# Changes to a minibinder against a Rieske domain protein

## The starting design

The target is a Rieske domain-containing protein from Pteriomorphia, and the binder is a 92-residue helical minibinder. Every structure and binding effect described here comes from computer prediction, not from measurement.

Target sequence: MAEPRDVPKPEVEEENKWRYVGEVKELNKKKCHHVHAKSGKKYDVALFCDEGKFYAISAWCSHMGGPLYHGQIEDYNGRCHVMCPWHAYMFDLKTGTNDLGLQQDIYEIKFEKGQLYIQHDSELSLGSYVITCPVK

Starting binder sequence: SKARYLRILERALNHLDYVEYQNYGRDFDFFNARSARDIRDYLRAARYASDDPEAAAYYLEQAARIAERFAGDPDVRNLIILLNYLKRIVDQ

A model of the two together, with the target as the first chain:
Amino acid sequence: MAEPRDVPKPEVEEENKWRYVGEVKELNKKKCHHVHAKSGKKYDVALFCDEGKFYAISAWCSHMGGPLYHGQIEDYNGRCHVMCPWHAYMFDLKTGTNDLGLQQDIYEIKFEKGQLYIQHDSELSLGSYVITCPVK
Amino acid sequence: SKARYLRILERALNHLDYVEYQNYGRDFDFFNARSARDIRDYLRAARYASDDPEAAAYYLEQAARIAERFAGDPDVRNLIILLNYLKRIVDQ
Repeated sequence: MAEPRDVPKPEVEEENKWRYVGEVKELNKKKCHHVHAKSGKKYDVALFCDEGKFYAISAWCSHMGGPLYHGQIEDYNGRCHVMCPWHAYMFDLKTGTNDLGLQQDIYEIKFEKGQLYIQHDSELSLGSYVITCPVK
Repeated sequence: SKARYLRILERALNHLDYVEYQNYGRDFDFFNARSARDIRDYLRAARYASDDPEAAAYYLEQAARIAERFAGDPDVRNLIILLNYLKRIVDQ
């Protein structure tokens, strides 16, 4: 803090680390988005859109690291699941649970003025964090 | 739909290959090449019978019965989950 201690401690802001992802109407155009985490690839998010509902789940299958954002949405036991494209493990999109005890991290989503935010420890982007070195 | 059924069946075949690989060279008391071959033959029959849901369901059930012998292995339990799911959707 650059200011005196009279500035309110930002517990609410730290607890509500809401990262802007995109406009709901644009995000609705695809069933899934690979959302990149600035802090590292392992913190990436798979953002699913199904019937106007959004779900944010950790991007990499807890079995062997398969890319869940390439997985298909299945209605399993009456609930939306993602099926991993590598070994077909299915995870509940609301809870991150799997019938065999595997667990994916689930992230909270909020909507504000037609914009979608994900609660996350890292800055998020729909574009990759690629470092391009100048040619010299 | 038939395309959806066939896609998930292919994922089940890929998972079967993975499970077989994880158990390569093990004896009869573990998931083995013979069990994998028998399950694969039933999955291929279920694929061939995609226009006949009753026949496809029968083949998927036979594959599940073989897999159930090895349900102590979590990767085999995932295969059983896939087989039972395929039985539910084959006639959709």

The binder meets the target with helices 1 and 4. Along helix 1, Arg4, Ile8 and Arg11 face the target's strand residues Gln72, Glu74 and Met83, while His15 and Tyr18 lie against its loop residue His87. From helix 4, Asp75, Arg77, Asn78, Ile81, Leu82 and Tyr85 cover a patch that includes the target's Tyr76, Ala88, Tyr89 and Leu100. Each mutant is compared with the baseline, the best design so far.

## N78D + I81Y

Both changes are in helix 4. Binder Asn78 hydrogen-bonds to the backbone of target His87 and rests against Tyr89 and Leu100, while binder Ile81 packs on target Tyr76 and Leu100.

In this mutant, interaction with the target is predicted to be strongly disfavoured. No reliable pose emerges. Aspartate lacks the amide hydrogen-bond donor of asparagine, and tyrosine is much bulkier than isoleucine, so either change could be responsible.

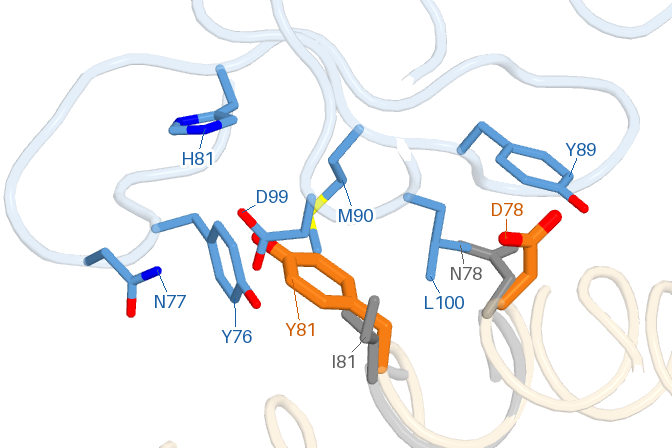
N78D + I81Y laid onto the baseline pose, with old side chains gray, new ones orange and target residues, including Tyr76, Tyr89 and Leu100, blue. Dashes in these pictures mark polar contacts in a single prediction; only those that persist from model to model count as bonds in the text.

## R11A

Arg11, in binder helix 1, hydrogen-bonds to target Gln72 and the backbone of Pro85, and lies across Met83 and Pro85.

In terms of predicted binding, R11A is neither a gain nor a loss, and the baseline stays. Ala11 only grazes target Ala88, but binder Arg7 picks up a salt bridge to target Glu74. That may compensate, or the Arg11 contacts may simply contribute little.

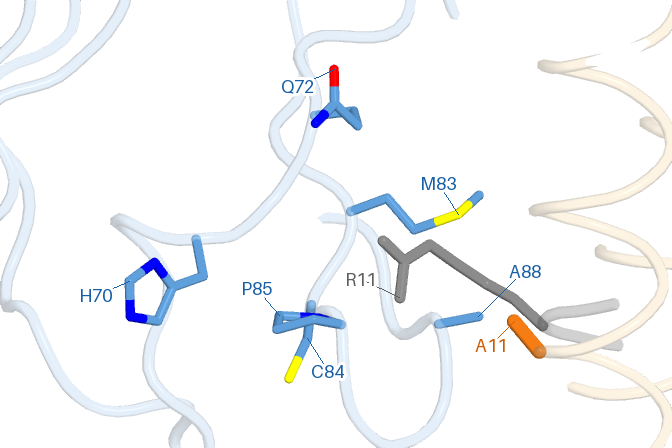
R11A beside target Gln72, Met83, Pro85 and Ala88.

## H15F + N78R

Binder His15, in helix 1, and Asn78, in helix 4, both hydrogen-bond to the backbone of target His87 and touch Tyr89. His15 also packs against His87, and Asn78 against Leu100.

With H15F + N78R, the modelled interaction is severely undermined, and the binder cannot be placed with confidence. Phenylalanine offers no side-chain hydrogen bond, and arginine may be too long for the space Asn78 fills. The two effects cannot be separated here.

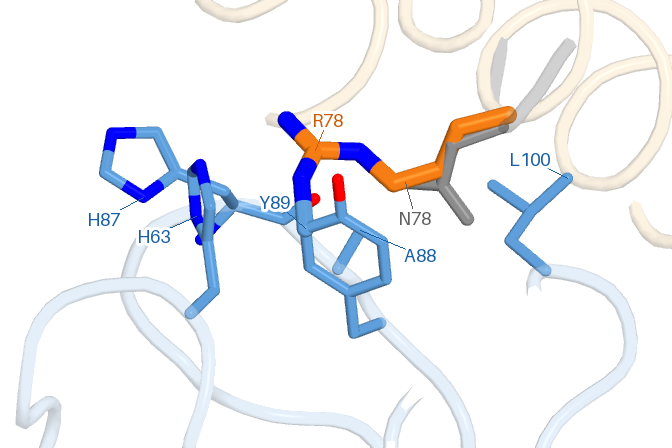
N78R among target His63, His87, Tyr89 and Leu100.

## R11V + N78E

This mutant replaces binder Arg11, which reaches target Gln72, Met83 and Pro85, and Asn78, which sits among target His87, Tyr89 and Leu100.

It is predicted to bind far worse, and its position on the target is uncertain. Since position 11 tolerates alanine, suspicion falls on Glu78, which brings a negative charge to a partly nonpolar site. Valine, a poor helix former, could also contribute.

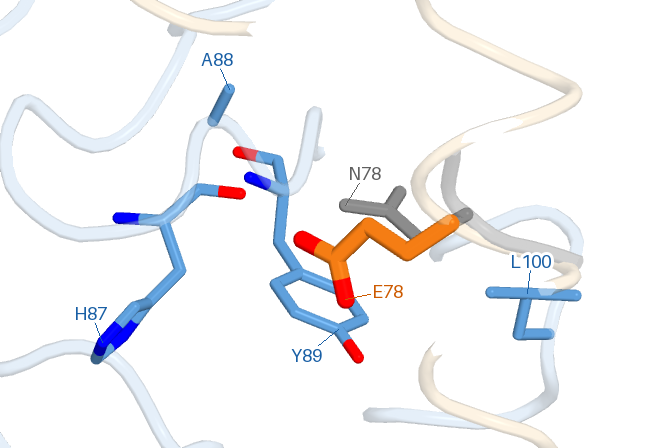
N78E laid onto the baseline pose, near target His87, Ala88, Tyr89 and Leu100.

## I81D + L82S

These neighbours in binder helix 4 make hydrophobic contacts, Ile81 with target Tyr76 and Leu100, and Leu82 with target Ala88.

Predicted affinity is greatly diminished versus the baseline, and no dependable complex forms in the model. Polar side chains are costly to bury against a nonpolar surface, which is a likely reason, though the share of each change is unknown.

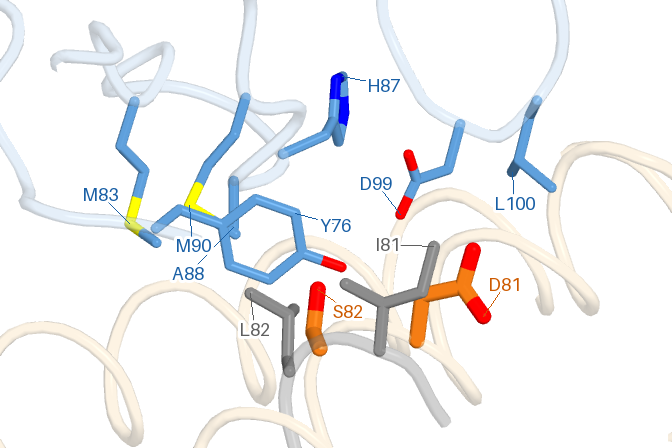
I81D + L82S facing target Tyr76, Met83, Ala88 and Leu100.

## R11K

Lysine keeps the positive charge of binder Arg11 but lacks the guanidinium group that suits hydrogen bonding to target Gln72 and the Pro85 backbone.

Under R11K, the computed interaction is essentially unaffected, and the baseline stays. Lys11 packs on target Met83 without those hydrogen bonds, and binder His15 loses its packing against target His87. Together with R11A, this suggests that the hydrogen bonds from position 11 are dispensable.

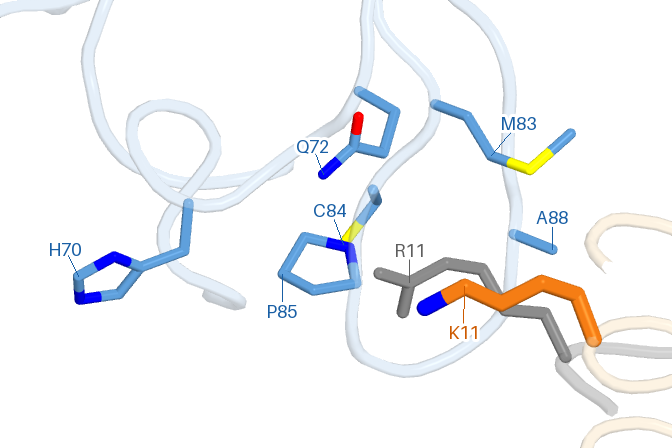
R11K next to target Gln72, Met83 and Pro85.

## I8Y

Ile8, in binder helix 1, rests against the target's strand residues Glu74 and Met83.

For predicted binding, I8Y is a large step backward from the baseline. The model finds no convincing placement. As this is a single change, the loss belongs to position 8, where an aromatic ring probably needs more room than the strands leave.

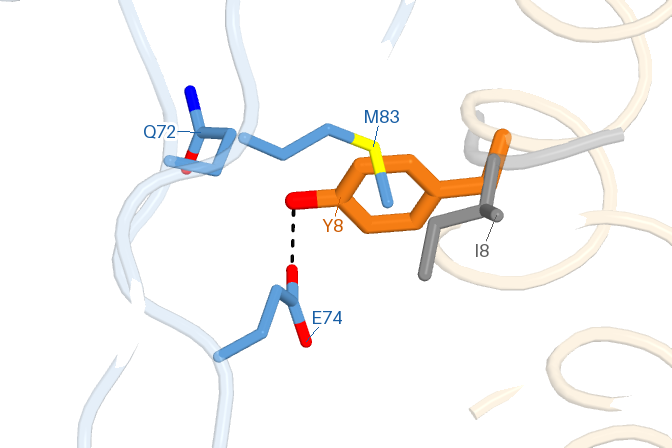
I8Y against target Gln72, Glu74 and Met83.

## I8Y + I81F

Aromatic rings replace two binder isoleucines: Ile8, which touches target Glu74 and Met83, and Ile81, which touches target Tyr76 and Leu100.

The predicted interaction is badly weakened by this pair, again without a trustworthy pose. I8Y alone is enough for such a loss, so the mutant shows only that Phe81 does not rescue it.

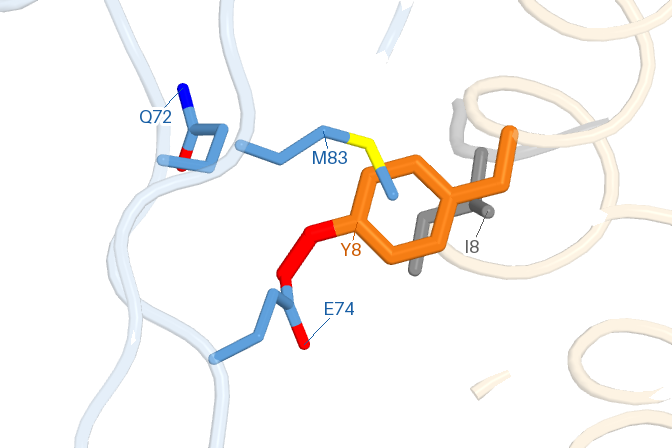
I8Y, from the double mutant, near target Gln72, Glu74 and Met83.

## I8Q

Glutamine puts a flexible, polar side chain where binder Ile8 meets target Glu74 and Met83.

The I8Q mutant is expected to bind worse, although the drop is smaller than with tyrosine. Its pose is also unresolved. An amide is probably a poor partner for the nonpolar Met83, so both size and polarity seem to matter here.

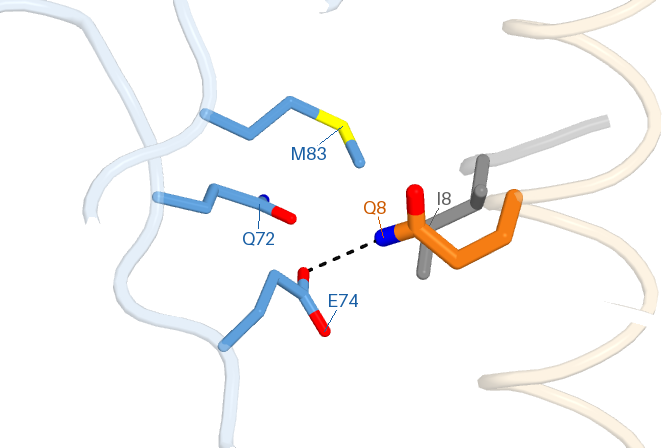
I8Q alongside target Gln72, Glu74 and Met83.

## N78L

Leucine is close in shape to binder Asn78, which hydrogen-bonds to the backbone of target His87 and lies against Tyr89 and Leu100.

Computed affinity falls far below the baseline, with no credible binding arrangement. This mutant isolates position 78. Leucine could plausibly pack there but cannot make the hydrogen bond. Considering the aspartate, arginine and glutamate mutants too, the site appears to need a short, neutral amide.

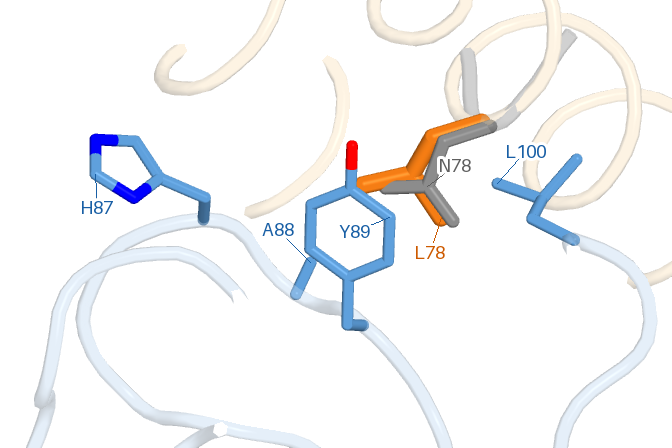
N78L surrounded by target His87, Ala88, Tyr89 and Leu100.

## H15A + Y18F

Both positions are in binder helix 1. His15 hydrogen-bonds to the backbone of target His87 and packs on His87 and Tyr89. Tyr18 hydrogen-bonds to target His63 and lies against His63 and His87.

In this mutant, interaction with the target is predicted to be strongly favoured, and it becomes the baseline. Ala15 only brushes target His87, while Phe18 keeps the packing on His63 and His87 and adds Met64. The gain comes despite lost hydrogen bonds. A smaller residue at 15 and a less polar ring at 18 may let the helix settle against the loops, but neither change is tested alone.

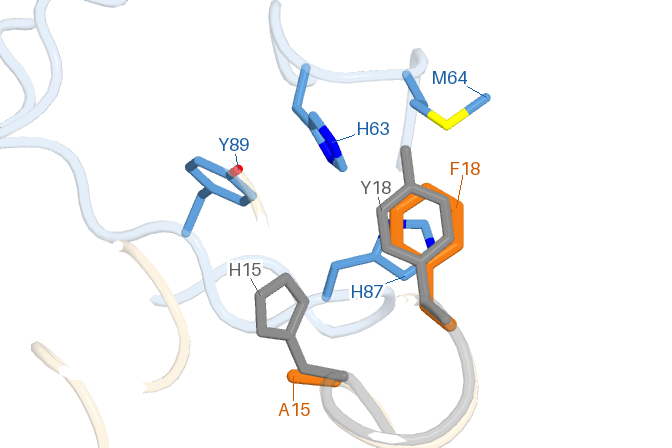
H15A + Y18F facing target His63, Met64, His87 and Tyr89.

## I8V

On the new baseline, valine shortens binder Ile8 by one carbon. In the starting design, this isoleucine touches target Glu74 and Met83.

In terms of predicted binding, I8V is an improvement, and it is carried forward. Val8 packs on Met83 but not Glu74. Set against tyrosine and glutamine, tried on the earlier baseline, this suggests a tight site suited to a small nonpolar side chain.

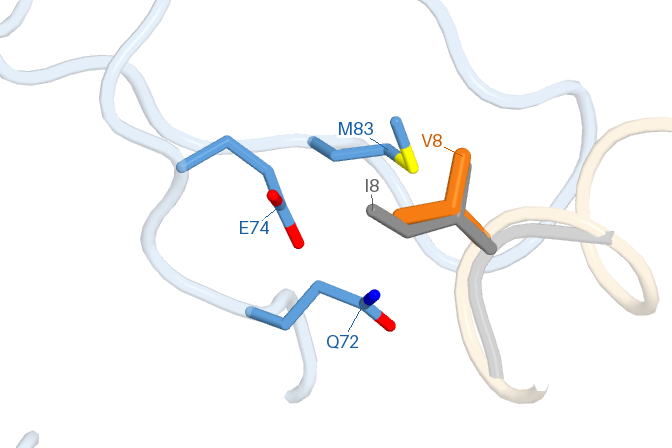
I8V close to target Gln72, Glu74 and Met83.

## N14P + Y48R

Asn14, in binder helix 1, only skims target Pro85 and Trp86. Tyr48, in helix 2, has no lasting contact with the target.

With N14P + Y48R, the modelled interaction is reinforced, and both changes join the baseline. Pro14 lightly touches target Trp86 and His87, and Arg48 still makes no stable contact. Binder Ala15 now packs on His87, while Val8 loses its packing on Met83 and Arg11 its hydrogen bond to Gln72.

These contacts do not clearly explain the gain. Proline usually distorts a helix and may shift this one, but it cannot be credited apart from Arg48.

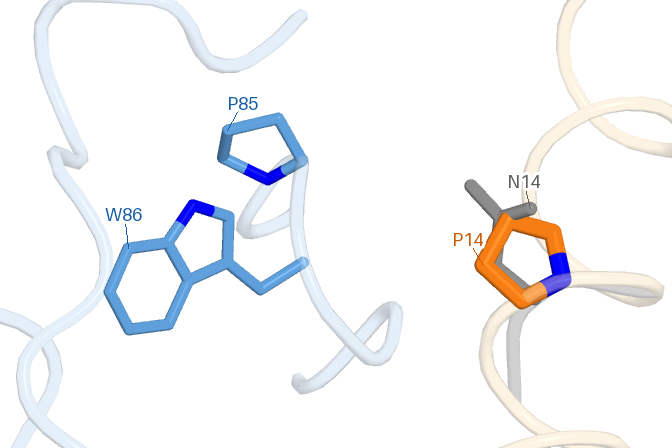
N14P beside target Pro85 and Trp86.

## F18M + D75N

Binder Phe18 lies against target His63, Met64 and His87. Binder Asp75, in helix 4, hydrogen-bonds to target His63 and Tyr89.

The mutant is predicted to bind far worse and is dropped. Met18 packs on target Trp86 and His87, leaving His63 and Met64. Asn75 keeps the hydrogen bonds, and binder Tyr85 gains contact with target Met90. Loss of the ring at 18 is a plausible cause, but removing the charge at 75 could matter even with the same partners.

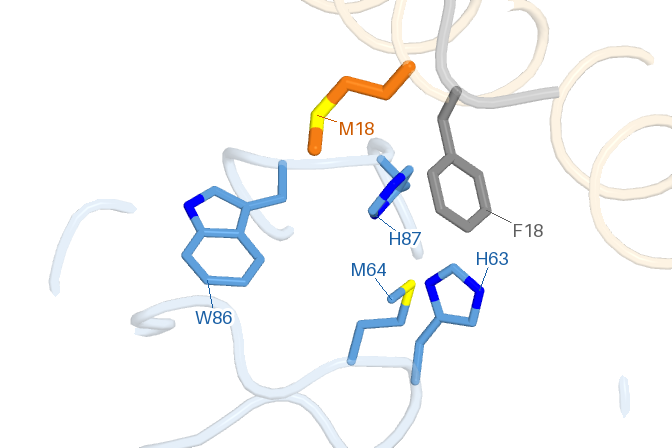
F18M among target His63, Met64, Trp86 and His87.

## Y21R + E61R

Neither binder Tyr21, in helix 1, nor Glu61, in helix 3, touches the target consistently.

Predicted affinity is retained at about the same level, and the baseline stays. Neither arginine engages the target steadily. Elsewhere, binder Tyr85 packs on target Met90, and binder Arg88 hydrogen-bonds to target Asn77, with no evident benefit. Extra positive charge at these positions seems to matter little.

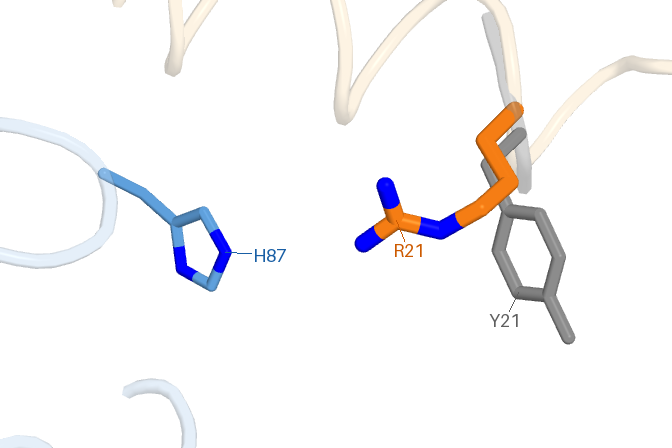
Y21R shown with target His87.

## P74L

Pro74, in binder helix 4, makes only glancing contact with target Tyr89 and Leu100.

Under P74L, the interaction is expected to be about unchanged, and the change is not kept. Leu74 does pack on target Leu100. Binder Arg77, Asn78 and Ile81 already contact that residue, so further packing may add little.

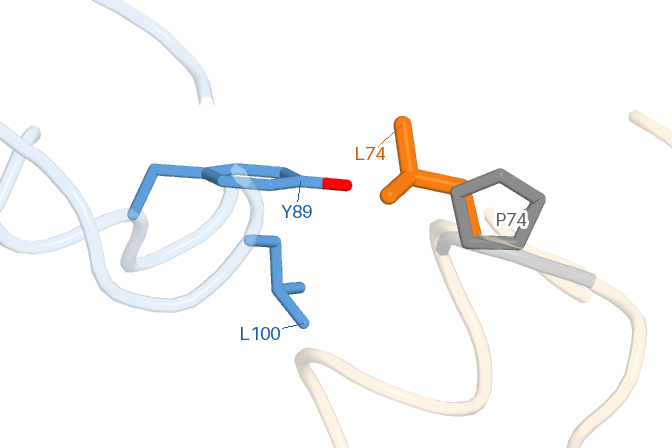
P74L near target Tyr89 and Leu100.

## The final design

The best design carries I8V + N14P + H15A + Y18F + Y48R. It is predicted to bind far better than the start, with a confidently modelled interface and helix 4 unchanged in sequence.

Final binder sequence: SKARYLRVLERALPALDFVEYQNYGRDFDFFNARSARDIRDYLRAARRASDDPEAAAYYLEQAARIAERFAGDPDVRNLIILLNYLKRIVDQ

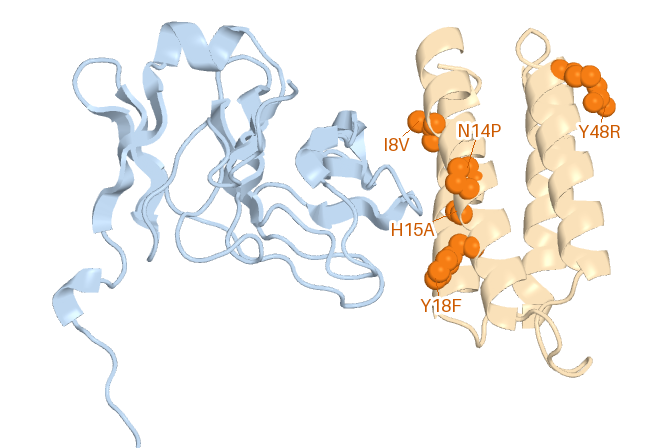
The final complex, with the target pale blue, the binder pale orange and side chains that differ from the start as orange spheres.

## What this target wants from a binder

On binder helix 4, the predictions favour asparagine at 78, hydrogen-bonded to the backbone of target His87. Every mutant that replaces it fares far worse. They also favour keeping the aliphatic Ile81 and Leu82 against target Tyr76, Met83, Ala88 and Leu100, and Asp75 against target His63 and Tyr89, although these are changed only in pairs. Binder Arg4, Arg7 and Tyr85 engage target Glu74 in the final model, but their importance is untested.

On helix 1, the predictions favour a small nonpolar residue at 8, and alanine at 15 together with phenylalanine at 18, whose ring covers target His63, Met64 and His87. Pro14 and Arg48 are supported only as a pair. Position 11 tolerates alanine or lysine, and the changes tried at 21, 61 and 74 make little difference.

The predictions argue against bulky or polar side chains at 8, replacing the amide at 78, making both 81 and 82 polar, and giving up the ring at 18 together with the charge at 75. Overall, they favour close fit and the hydrogen bond from Asn78 over simply adding contacts.